# Antibody mutations against glucose 1-dehydrogenase

The target is glucose 1-dehydrogenase from Bacillota.

Target sequence: MANGNKVAIITGGGSGLGQSTAFRLAEEKVNIVVVDISEEGGKETVEMVKKLGVEAIFIKADVSKQEDVKNMSIKR

Starting antibody Fv, numbered sequentially along each chain: VH: EVQLQQSGAELVRAGSSVKMSCKASGYDFTKYFYNWVKQRPGQGLEWIGYISLYYDYTKYNEKFKGKTTLTVDKSSSTAYMQLRSLTSEDSAVYFCARSGLYPYFTGLDYWGQGTTLTVSS VL: DISMTQGTSSLSARLGDRVTISCRASQDIEGFLNWYQQKPDGTVSLLIYYTSNLRSGVPSRFSGSGSGTDYSLTISTLEQEDIATYFCQQNYNRKWTFGGGTKLEIK

In silico complex, binder last:
Amino acid sequence: MANGNKVAIITGGGSGLGQSTAFRLAEEKVNIVVVDISEEGGKETVEMVKKLGVEAIFIKADVSKQEDVKNMSIKR
Amino acid sequence: EVQLQQSGAELVRAGSSVKMSCKASGYDFTKYFYNWVKQRPGQGLEWIGYISLYYDYTKYNEKFKGKTTLTVDKSSSTAYMQLRSLTSEDSAVYFCARSGLYPYFTGLDYWGQGTTLTVSS
Amino acid sequence: DISMTQGTSSLSARLGDRVTISCRASQDIEGFLNWYQQKPDGTVSLLIYYTSNLRSGVPSRFSGSGSGTDYSLTISTLEQEDIATYFCQQNYNRKWTFGGGTKLEIK
């Protein structure tokens, strides 16, 4: 793993910029937590980023409040 | 040179099945999604689904689930689409098109020439 | 599902005209919007990806713009070879949808 045991929480990770961010970080070997209201989109992201050799999980949640979740970062 | 060469026109009876091919050349076949798109005469484009060897992942438009099976053959660099239980509504031109590893930014960057399917009563 | 609406199905213009084709998404698609050209012989090619990025080899008279739900394709100086049908398409999610197309004709 290029980034060791880093984990990124990607809200809105089931589509759009969130999904693209998840792929980008997984390419850099960061493990991914996908948070999205869309179960299909979120699980799709998890399935595909795992093929890049990282661990990933999906958490279904309402992303309408996602801009205030930056305190949940575990990269530190 | 990137090319997607599709199989020839098909005339088939209603109720039967058909399998079309899309042969890729000029690049690493395994590094792309292979998408299929339907166009009925004088109408727009409908996305059917995609398949990827790289992600080991297949996704179908809900409208085409049960109608369609997508497969790939790495050794021949060929993507296939099978349509079953054919009706006159399946008469269309079918395109294959590829998209890249980051499909959200590049779209369908190369298209095959299309395969015309005619379903007769 | 995200529906894509091209409000004009057919558009006539003269050679040299500036032509703008509109596309509206049913929700914010964050710029994940592509444009395709289908020539009269049925050949389909990508013109523009991610709102405004011109594919290599596409003439500079083509440009794309927009954000949120509203997007446009512009041909600054219409040429004979631009006779085609133009489709927008979202790839915001993996359930790709196309607009209905805008057929461009020379009058």

Nothing here is measured: all structures and binding outcomes are computed predictions.

## The heavy-chain loops and their neighbours

Mutant 1. Heavy Asp56 forms a salt bridge with target Lys51, and heavy Tyr104 rests against target Phe23. Does heavy D56M/Y104S affect binding?

Result: It doesn't appear to in the prediction, so the starting design remains the current lead. Met56 only grazes Lys51, and Ser104 hardly reaches target Gln19 and Ser20. The original contacts may contribute little, or the mutations may offset each other.

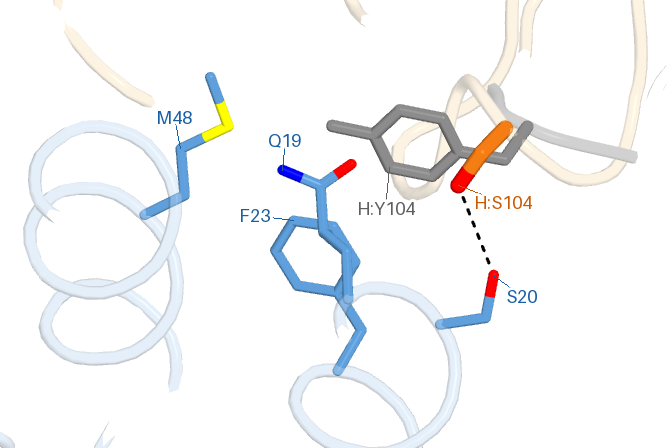
Heavy Y104S near target Gln19, Ser20 and Phe23, with the old side chain gray, the new one orange and target residues blue. These views use one predicted model apiece and draw its polar contacts as dashes; the discussion ignores those that don't recur across predictions.

Mutant 2. Beside heavy Tyr104, heavy Phe105 packs against target Ser20. Would heavy Y104E/F105G bind more weakly than the current lead, or more strongly?

Result: More strongly, by prediction, and both mutations are kept. Glu104 hydrogen-bonds to Ser20 and forms a salt bridge with target Arg24, while Gly105 has no lasting contact. Heavy Tyr54 gains contact with target Glu27, but heavy Lys59 loses target Glu40 and light Arg94 loses target Glu44. Pairing an acid with Arg24 plausibly helps, though glycine may also let the loop settle differently.

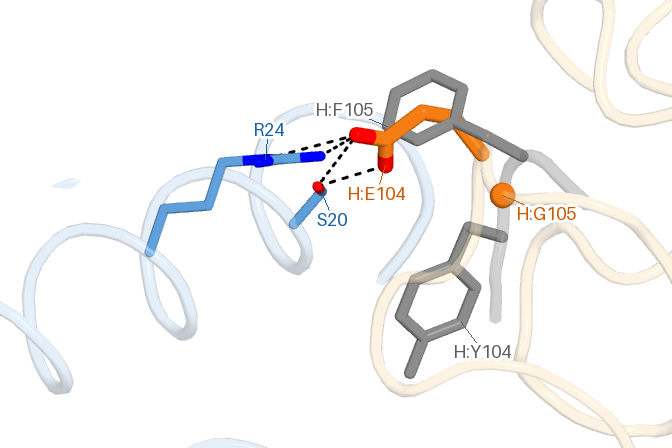
Heavy Y104E/F105G by target Ser20 and Arg24, with the old binder laid onto the new pose.

Mutant 3. Heavy Tyr102 lies against target Phe23, Arg24 and Glu27, hydrogen-bonding to the last. Light Tyr92 touches and hydrogen-bonds with target Ser15 and Gly16. True or false: heavy Y102R with light Y92L weakens binding.

Result: False; predicted binding barely shifts, and neither is kept. Arg102 forms a salt bridge with Glu27 but sits near the positive Arg24, so attraction and repulsion may cancel. Leu92 loses the hydrogen bond to Ser15 while keeping the backbone one to Gly16.

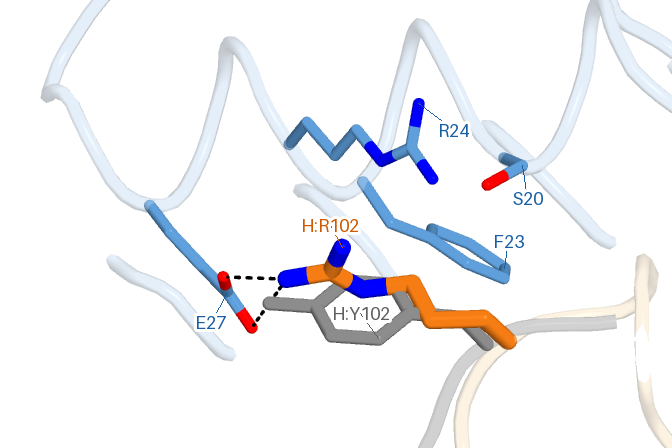
Heavy Y102R among target Ser20, Phe23, Arg24 and Glu27.

## The light-chain edge and the Phe23 patch

Mutant 4. In the current lead, light Glu30 only brushes target Gly16 and Leu17. What is the likely effect of light E30S?

Result: No real change is predicted, and Glu30 stays. Ser30 makes no persistent contact, but there was probably little to lose.

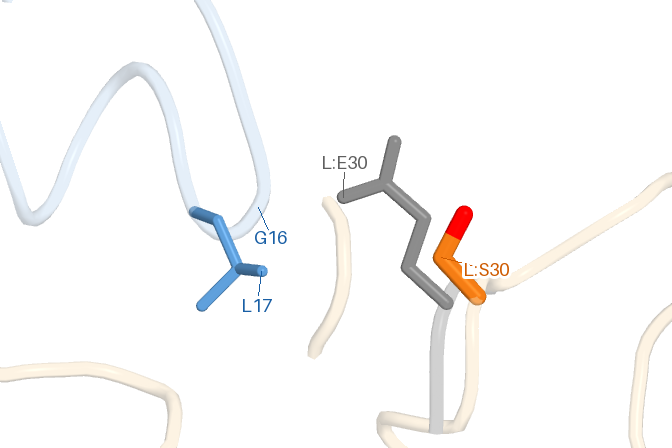
Light E30S near target Gly16 and Leu17.

Mutant 5. Heavy Tyr55 sits on target Phe23, Met48 and Leu52, and light Tyr92 still meets Ser15 and Gly16. If the current lead acquires heavy Y55F and light Y92L, which way does binding move?

Result: Upward, the model predicts, and both are carried forward. Phe55 covers the same hydrophobic patch, and Leu92 retains the Ser15 packing and Gly16 backbone bond. Burying a hydroxyl without a partner is costly, so removing it at position 55 may help, though this pair alone cannot assign the credit.

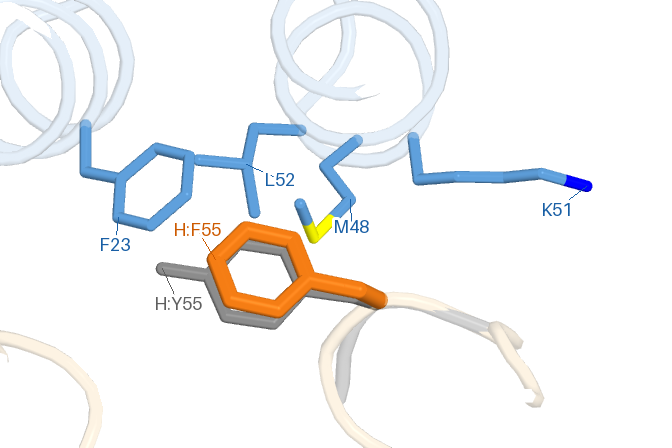
Heavy Y55F against target Phe23, Met48 and Leu52.

Mutant 6. Heavy Phe55 now fills that patch, while heavy Tyr102 touches target Ser20, Phe23 and Arg24 and hydrogen-bonds to Glu27. Does heavy F55Y/Y102F improve or worsen binding?

Result: It worsens predicted binding and is dropped. Tyr55 loses Phe23. Phe102 packs as before but cannot hydrogen-bond to Glu27, and heavy Tyr54 loses its bond to Glu27 too. Either mutation could be responsible.

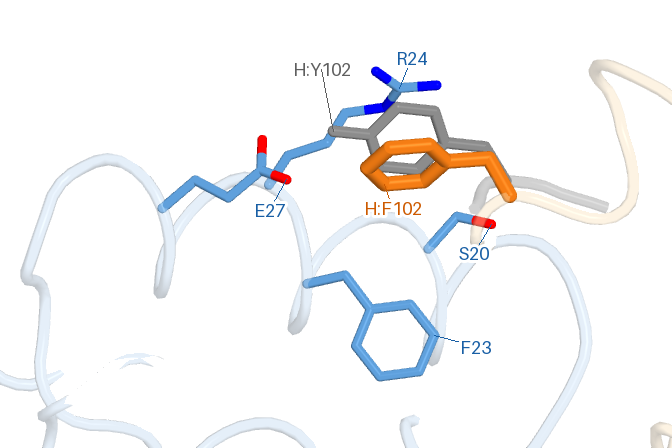
Heavy Y102F beside target Ser20, Phe23, Arg24 and Glu27.

## CDR-H3 and the surroundings of Arg24 and Glu27

Mutant 7. Heavy Glu104 touches target Leu17 as well as bonding with Ser20 and Arg24; light Asn53 has no stable target contact. Does heavy E104I with light N53K affect binding?

Result: It seems to: predicted binding falls sharply, and the current lead stands. Ile104 keeps only the Leu17 contact, and Lys53 remains off the target. Losing the hydrogen bond and salt bridge is the likeliest cause, although Lys53 could act indirectly.

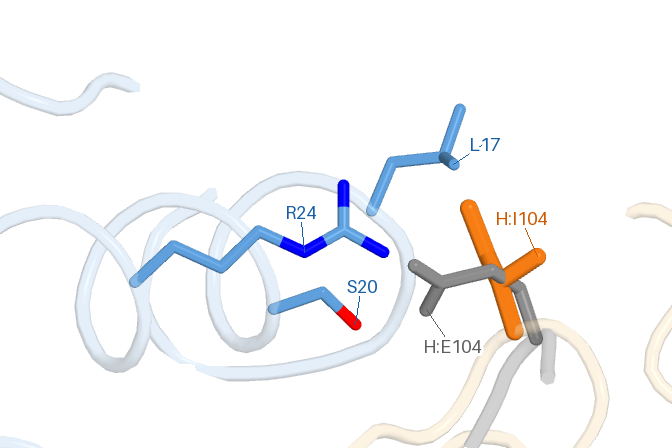
Heavy E104I near target Leu17, Ser20 and Arg24.

Mutant 8. Heavy Leu108, in CDR-H3, makes no sustained contact with the target. Would heavy L108E bind more weakly or more strongly?

Result: More strongly, in the model, making this the current lead. Glu108 does not engage the target either, but the salt bridge from heavy Lys59 to target Glu40 returns. Direct contacts do not explain the gain; a shift in loop shape or pose might.

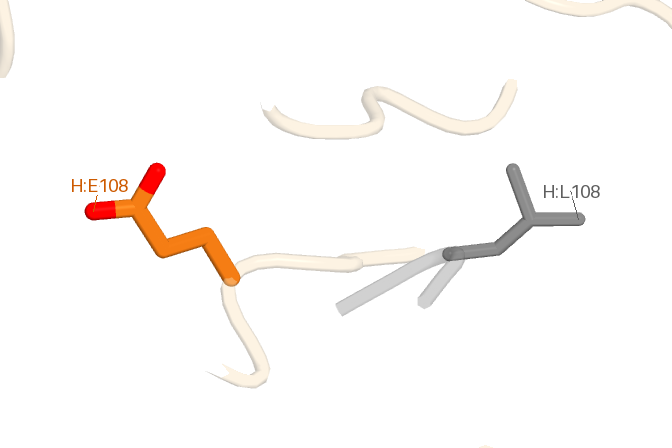
Heavy L108E, with the old binder laid onto the new pose and no target residue close enough to draw.

Mutant 9. Heavy Tyr54 hydrogen-bonds to target Glu27 and leans on Leu52, while light Asn93 scarcely meets target Ser15. True or false: heavy Y54W with light N93H weakens binding.

Result: True, as computed, so neither is kept. Trp54 holds Leu52 but loses the Glu27 bond. His93 packs against Ser15, and heavy Tyr50 gains a hydrogen bond to target Glu44. The missing tyrosine hydroxyl may outweigh these gains, but His93 could share the blame.

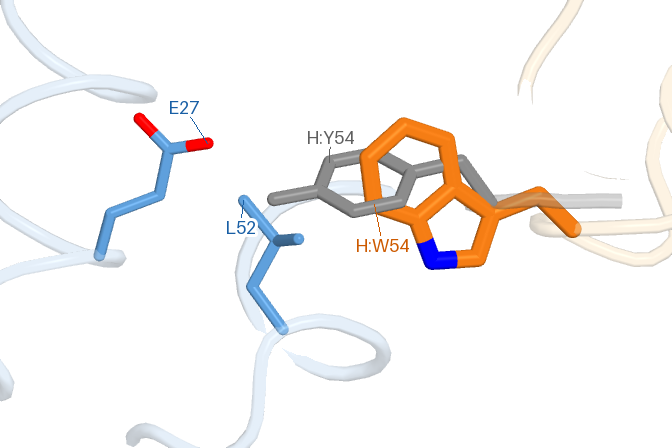
Heavy Y54W beside target Glu27 and Leu52.

Mutant 10. Heavy Tyr102 packs against target Ser20 and Arg24 and donates a hydrogen bond to Glu27. What is the likely effect of heavy Y102E?

Result: A predicted loss in binding; Tyr102 stays. Glu102 keeps the packing and forms a salt bridge with Arg24, but gives up the Glu27 bond. With opposite target charges so close, a neutral donor probably fits better than an acid, especially as heavy Glu104 already pairs with Arg24.

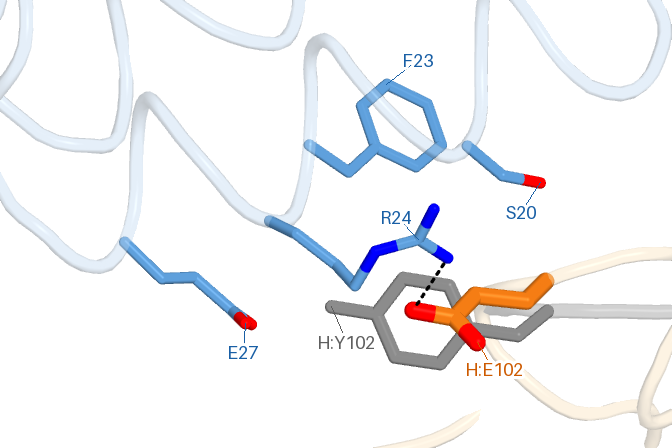
Heavy Y102E among target Ser20, Phe23, Arg24 and Glu27.

## Aromatic rings on Met48 and Leu17

Mutant 11. Heavy Phe55 contacts target Phe23, Met48 and Leu52. If the current lead acquires heavy F55Y alone, which way does binding move?

Result: Downward, by prediction, so Phe55 remains. Tyr55 touches the same residues, while heavy Tyr57 loses a hydrogen bond to target Glu44. This isolates the hydroxyl, which presumably suits the nonpolar patch poorly, and supports a role for Y55F in mutant 5.

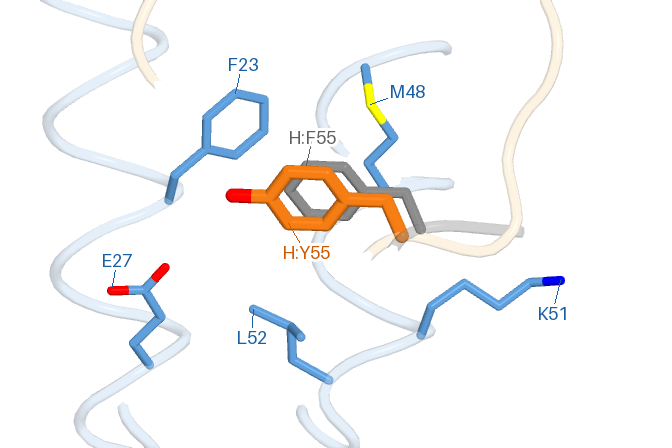
Heavy F55Y against target Phe23, Met48 and Leu52.

Mutant 12. Light Phe32 lies over target Gly16 and Leu17. Does light F32W improve or worsen binding?

Result: The model says it worsens it, and the mutation is discarded. Trp32 keeps both contacts, but heavy Glu104 no longer touches Leu17. The larger ring may crowd this corner.

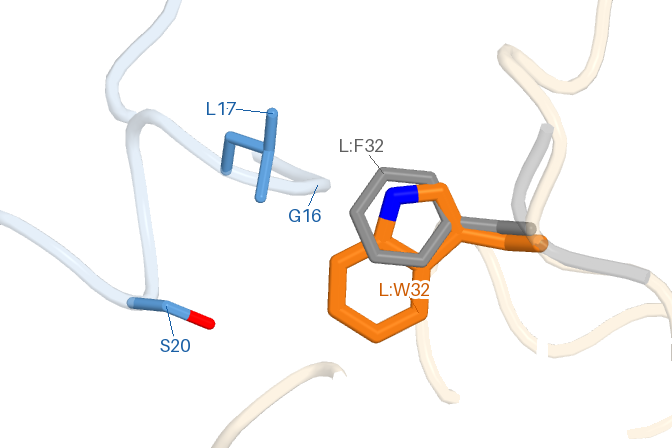
Light F32W near target Gly16, Leu17 and Ser20.

Mutant 13. Heavy Phe33 rests on target Met48. Does heavy F33Y affect binding?

Result: Apparently so: predicted binding weakens, and Phe33 is retained. Tyr33 still meets Met48, but the salt bridge between heavy Lys59 and target Glu40 disappears. The added hydroxyl finds no target partner and may nudge the pose.

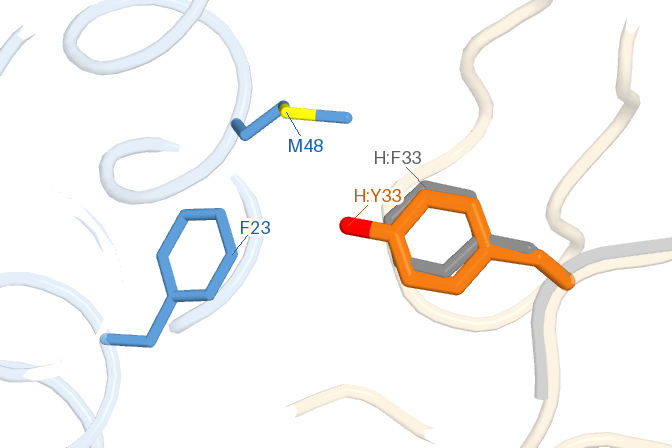
Heavy F33Y near target Phe23 and Met48.

## Heavy positions 55 and 102 and light position 94

Mutant 14. Heavy Phe55 covers the hydrophobic patch, and heavy Tyr102 spans target Ser20, Arg24 and Glu27. Would heavy F55Y/Y102R bind more weakly or more strongly?

Result: Much more weakly, by prediction; the current lead is unchanged. Tyr55 keeps its packing, but Arg102 approaches Arg24 without the Glu27 salt bridge seen in mutant 3. The drop exceeds that of F55Y alone, suggesting uncompensated charge repulsion.

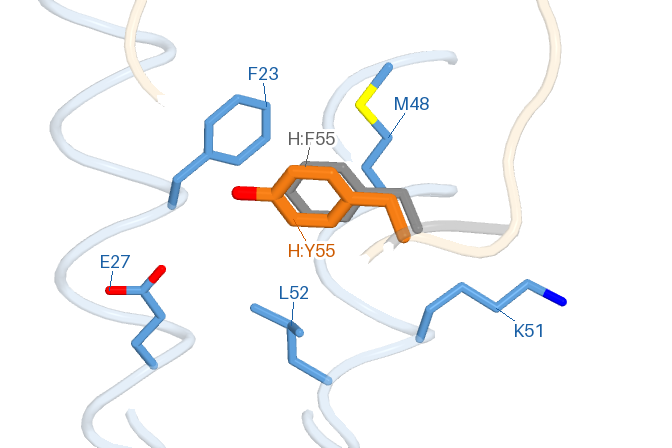
Heavy F55Y by target Phe23, Glu27, Met48 and Leu52.

Mutant 15. Light Arg94 now hydrogen-bonds to target Gln19, and heavy Phe55 occupies its usual patch. True or false: heavy F55Y with light R94H weakens binding.

Result: True in the prediction, and both are set aside. Tyr55 packs as before, while His94 only skims target Gln19 and Phe23. Heavy Tyr54 and Lys59 lose their bonds to target Glu27 and Glu40, although CDR-H3 gains some contacts. F55Y alone gives a comparable decline, so the effect of His94 is unclear.

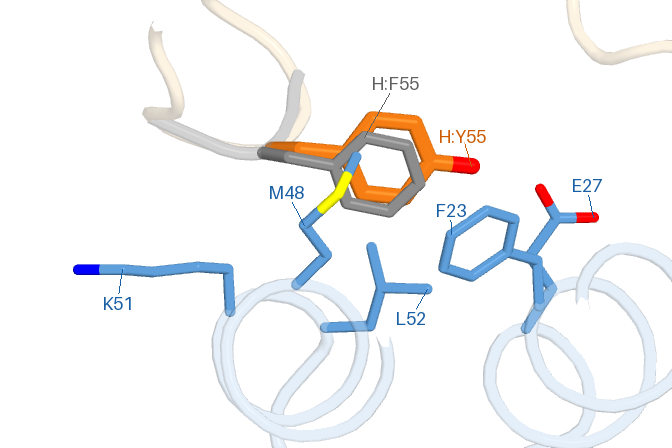
Heavy F55Y near target Phe23, Met48, Lys51 and Leu52.

Mutant 16. Heavy Tyr102 reaches target Ser20, Arg24 and Glu27, and light Arg94 reaches Gln19. What is the likely effect of heavy Y102S with light R94S?

Result: A large predicted loss, so neither is adopted. Both serines hardly touch the target, and heavy Phe33, Tyr57 and Lys59 lose interactions too. Serine is probably too short to make the original hydrogen bonds, though the two costs cannot be separated.

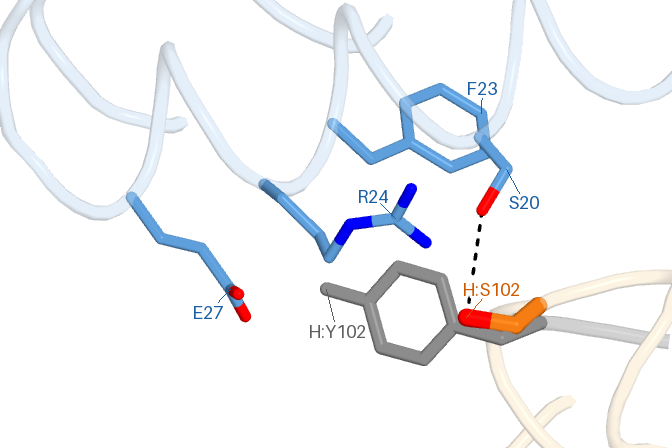
Heavy Y102S facing target Ser20, Arg24 and Glu27.

Mutant 17. Heavy Phe55 sits against target Phe23, Met48 and Leu52. If the current lead acquires heavy F55W, which way does binding move?

Result: Steeply downward, as modelled, and Phe55 stays. Trp55 touches the same residues, so the contacts do not explain the drop. Its bulk or polar ring nitrogen may fit badly.

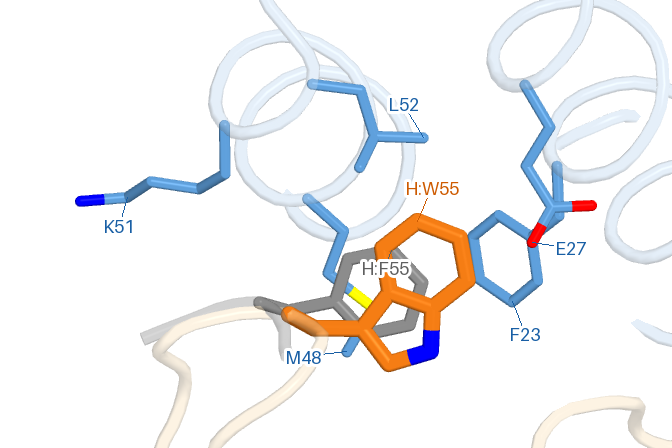
Heavy F55W against target Phe23, Met48 and Leu52.

## What the target asks of a binder

The best design is mutant 8, carrying heavy Y55F/Y104E/F105G/L108E and light Y92L. It is predicted to bind far better than the starting design, with a confidently modelled interface.

Final sequences: VH: EVQLQQSGAELVRAGSSVKMSCKASGYDFTKYFYNWVKQRPGQGLEWIGYISLYFDYTKYNEKFKGKTTLTVDKSSSTAYMQLRSLTSEDSAVYFCARSGLYPEGTGEDYWGQGTTLTVSS VL: DISMTQGTSSLSARLGDRVTISCRASQDIEGFLNWYQQKPDGTVSLLIYYTSNLRSGVPSRFSGSGSGTDYSLTISTLEQEDIATYFCQQNLNRKWTFGGGTKLEIK

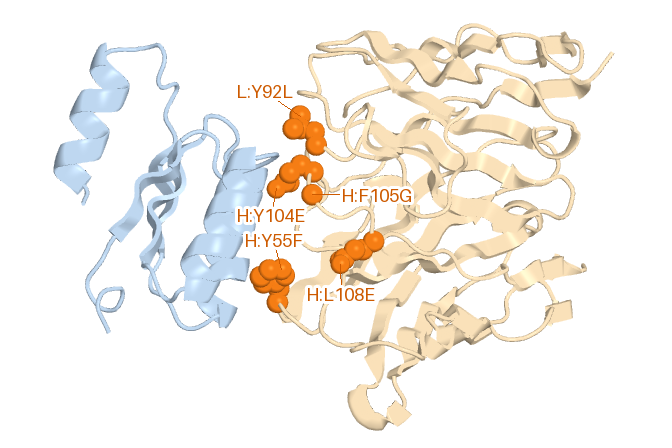
The final complex, with the target pale blue, the binder pale orange and side chains that differ from the start as orange spheres.

The predictions favor phenylalanine on the target's nonpolar surfaces: heavy 55 on Phe23, Met48 and Leu52, heavy 33 on Met48, and light 32 on Gly16 and Leu17. Each hydroxyl or larger ring tried alone in place of these lowers predicted binding.

Around target Ser20, Arg24 and Glu27, they favor glutamate at heavy 104, tested together with Gly105, and tyrosines at heavy 54 and 102 that donate hydrogen bonds to Glu27. An acid at 102 is disfavored and arginine is risky. Hydrophobic replacement of Glu104 and shortening of heavy Tyr102 and light Arg94 also look costly, though that evidence comes from paired mutations.

At the rim, heavy Lys59 and light Lys95 pair with target Glu40, heavy Tyr57 and Lys59 engage Glu44, and heavy Asp56 meets Lys51, a bridge that may be dispensable. Light Leu92 holds target Gly16 through its backbone, and light 30 tolerates serine. Away from the contacts, the predictions also favor glutamate at heavy 108.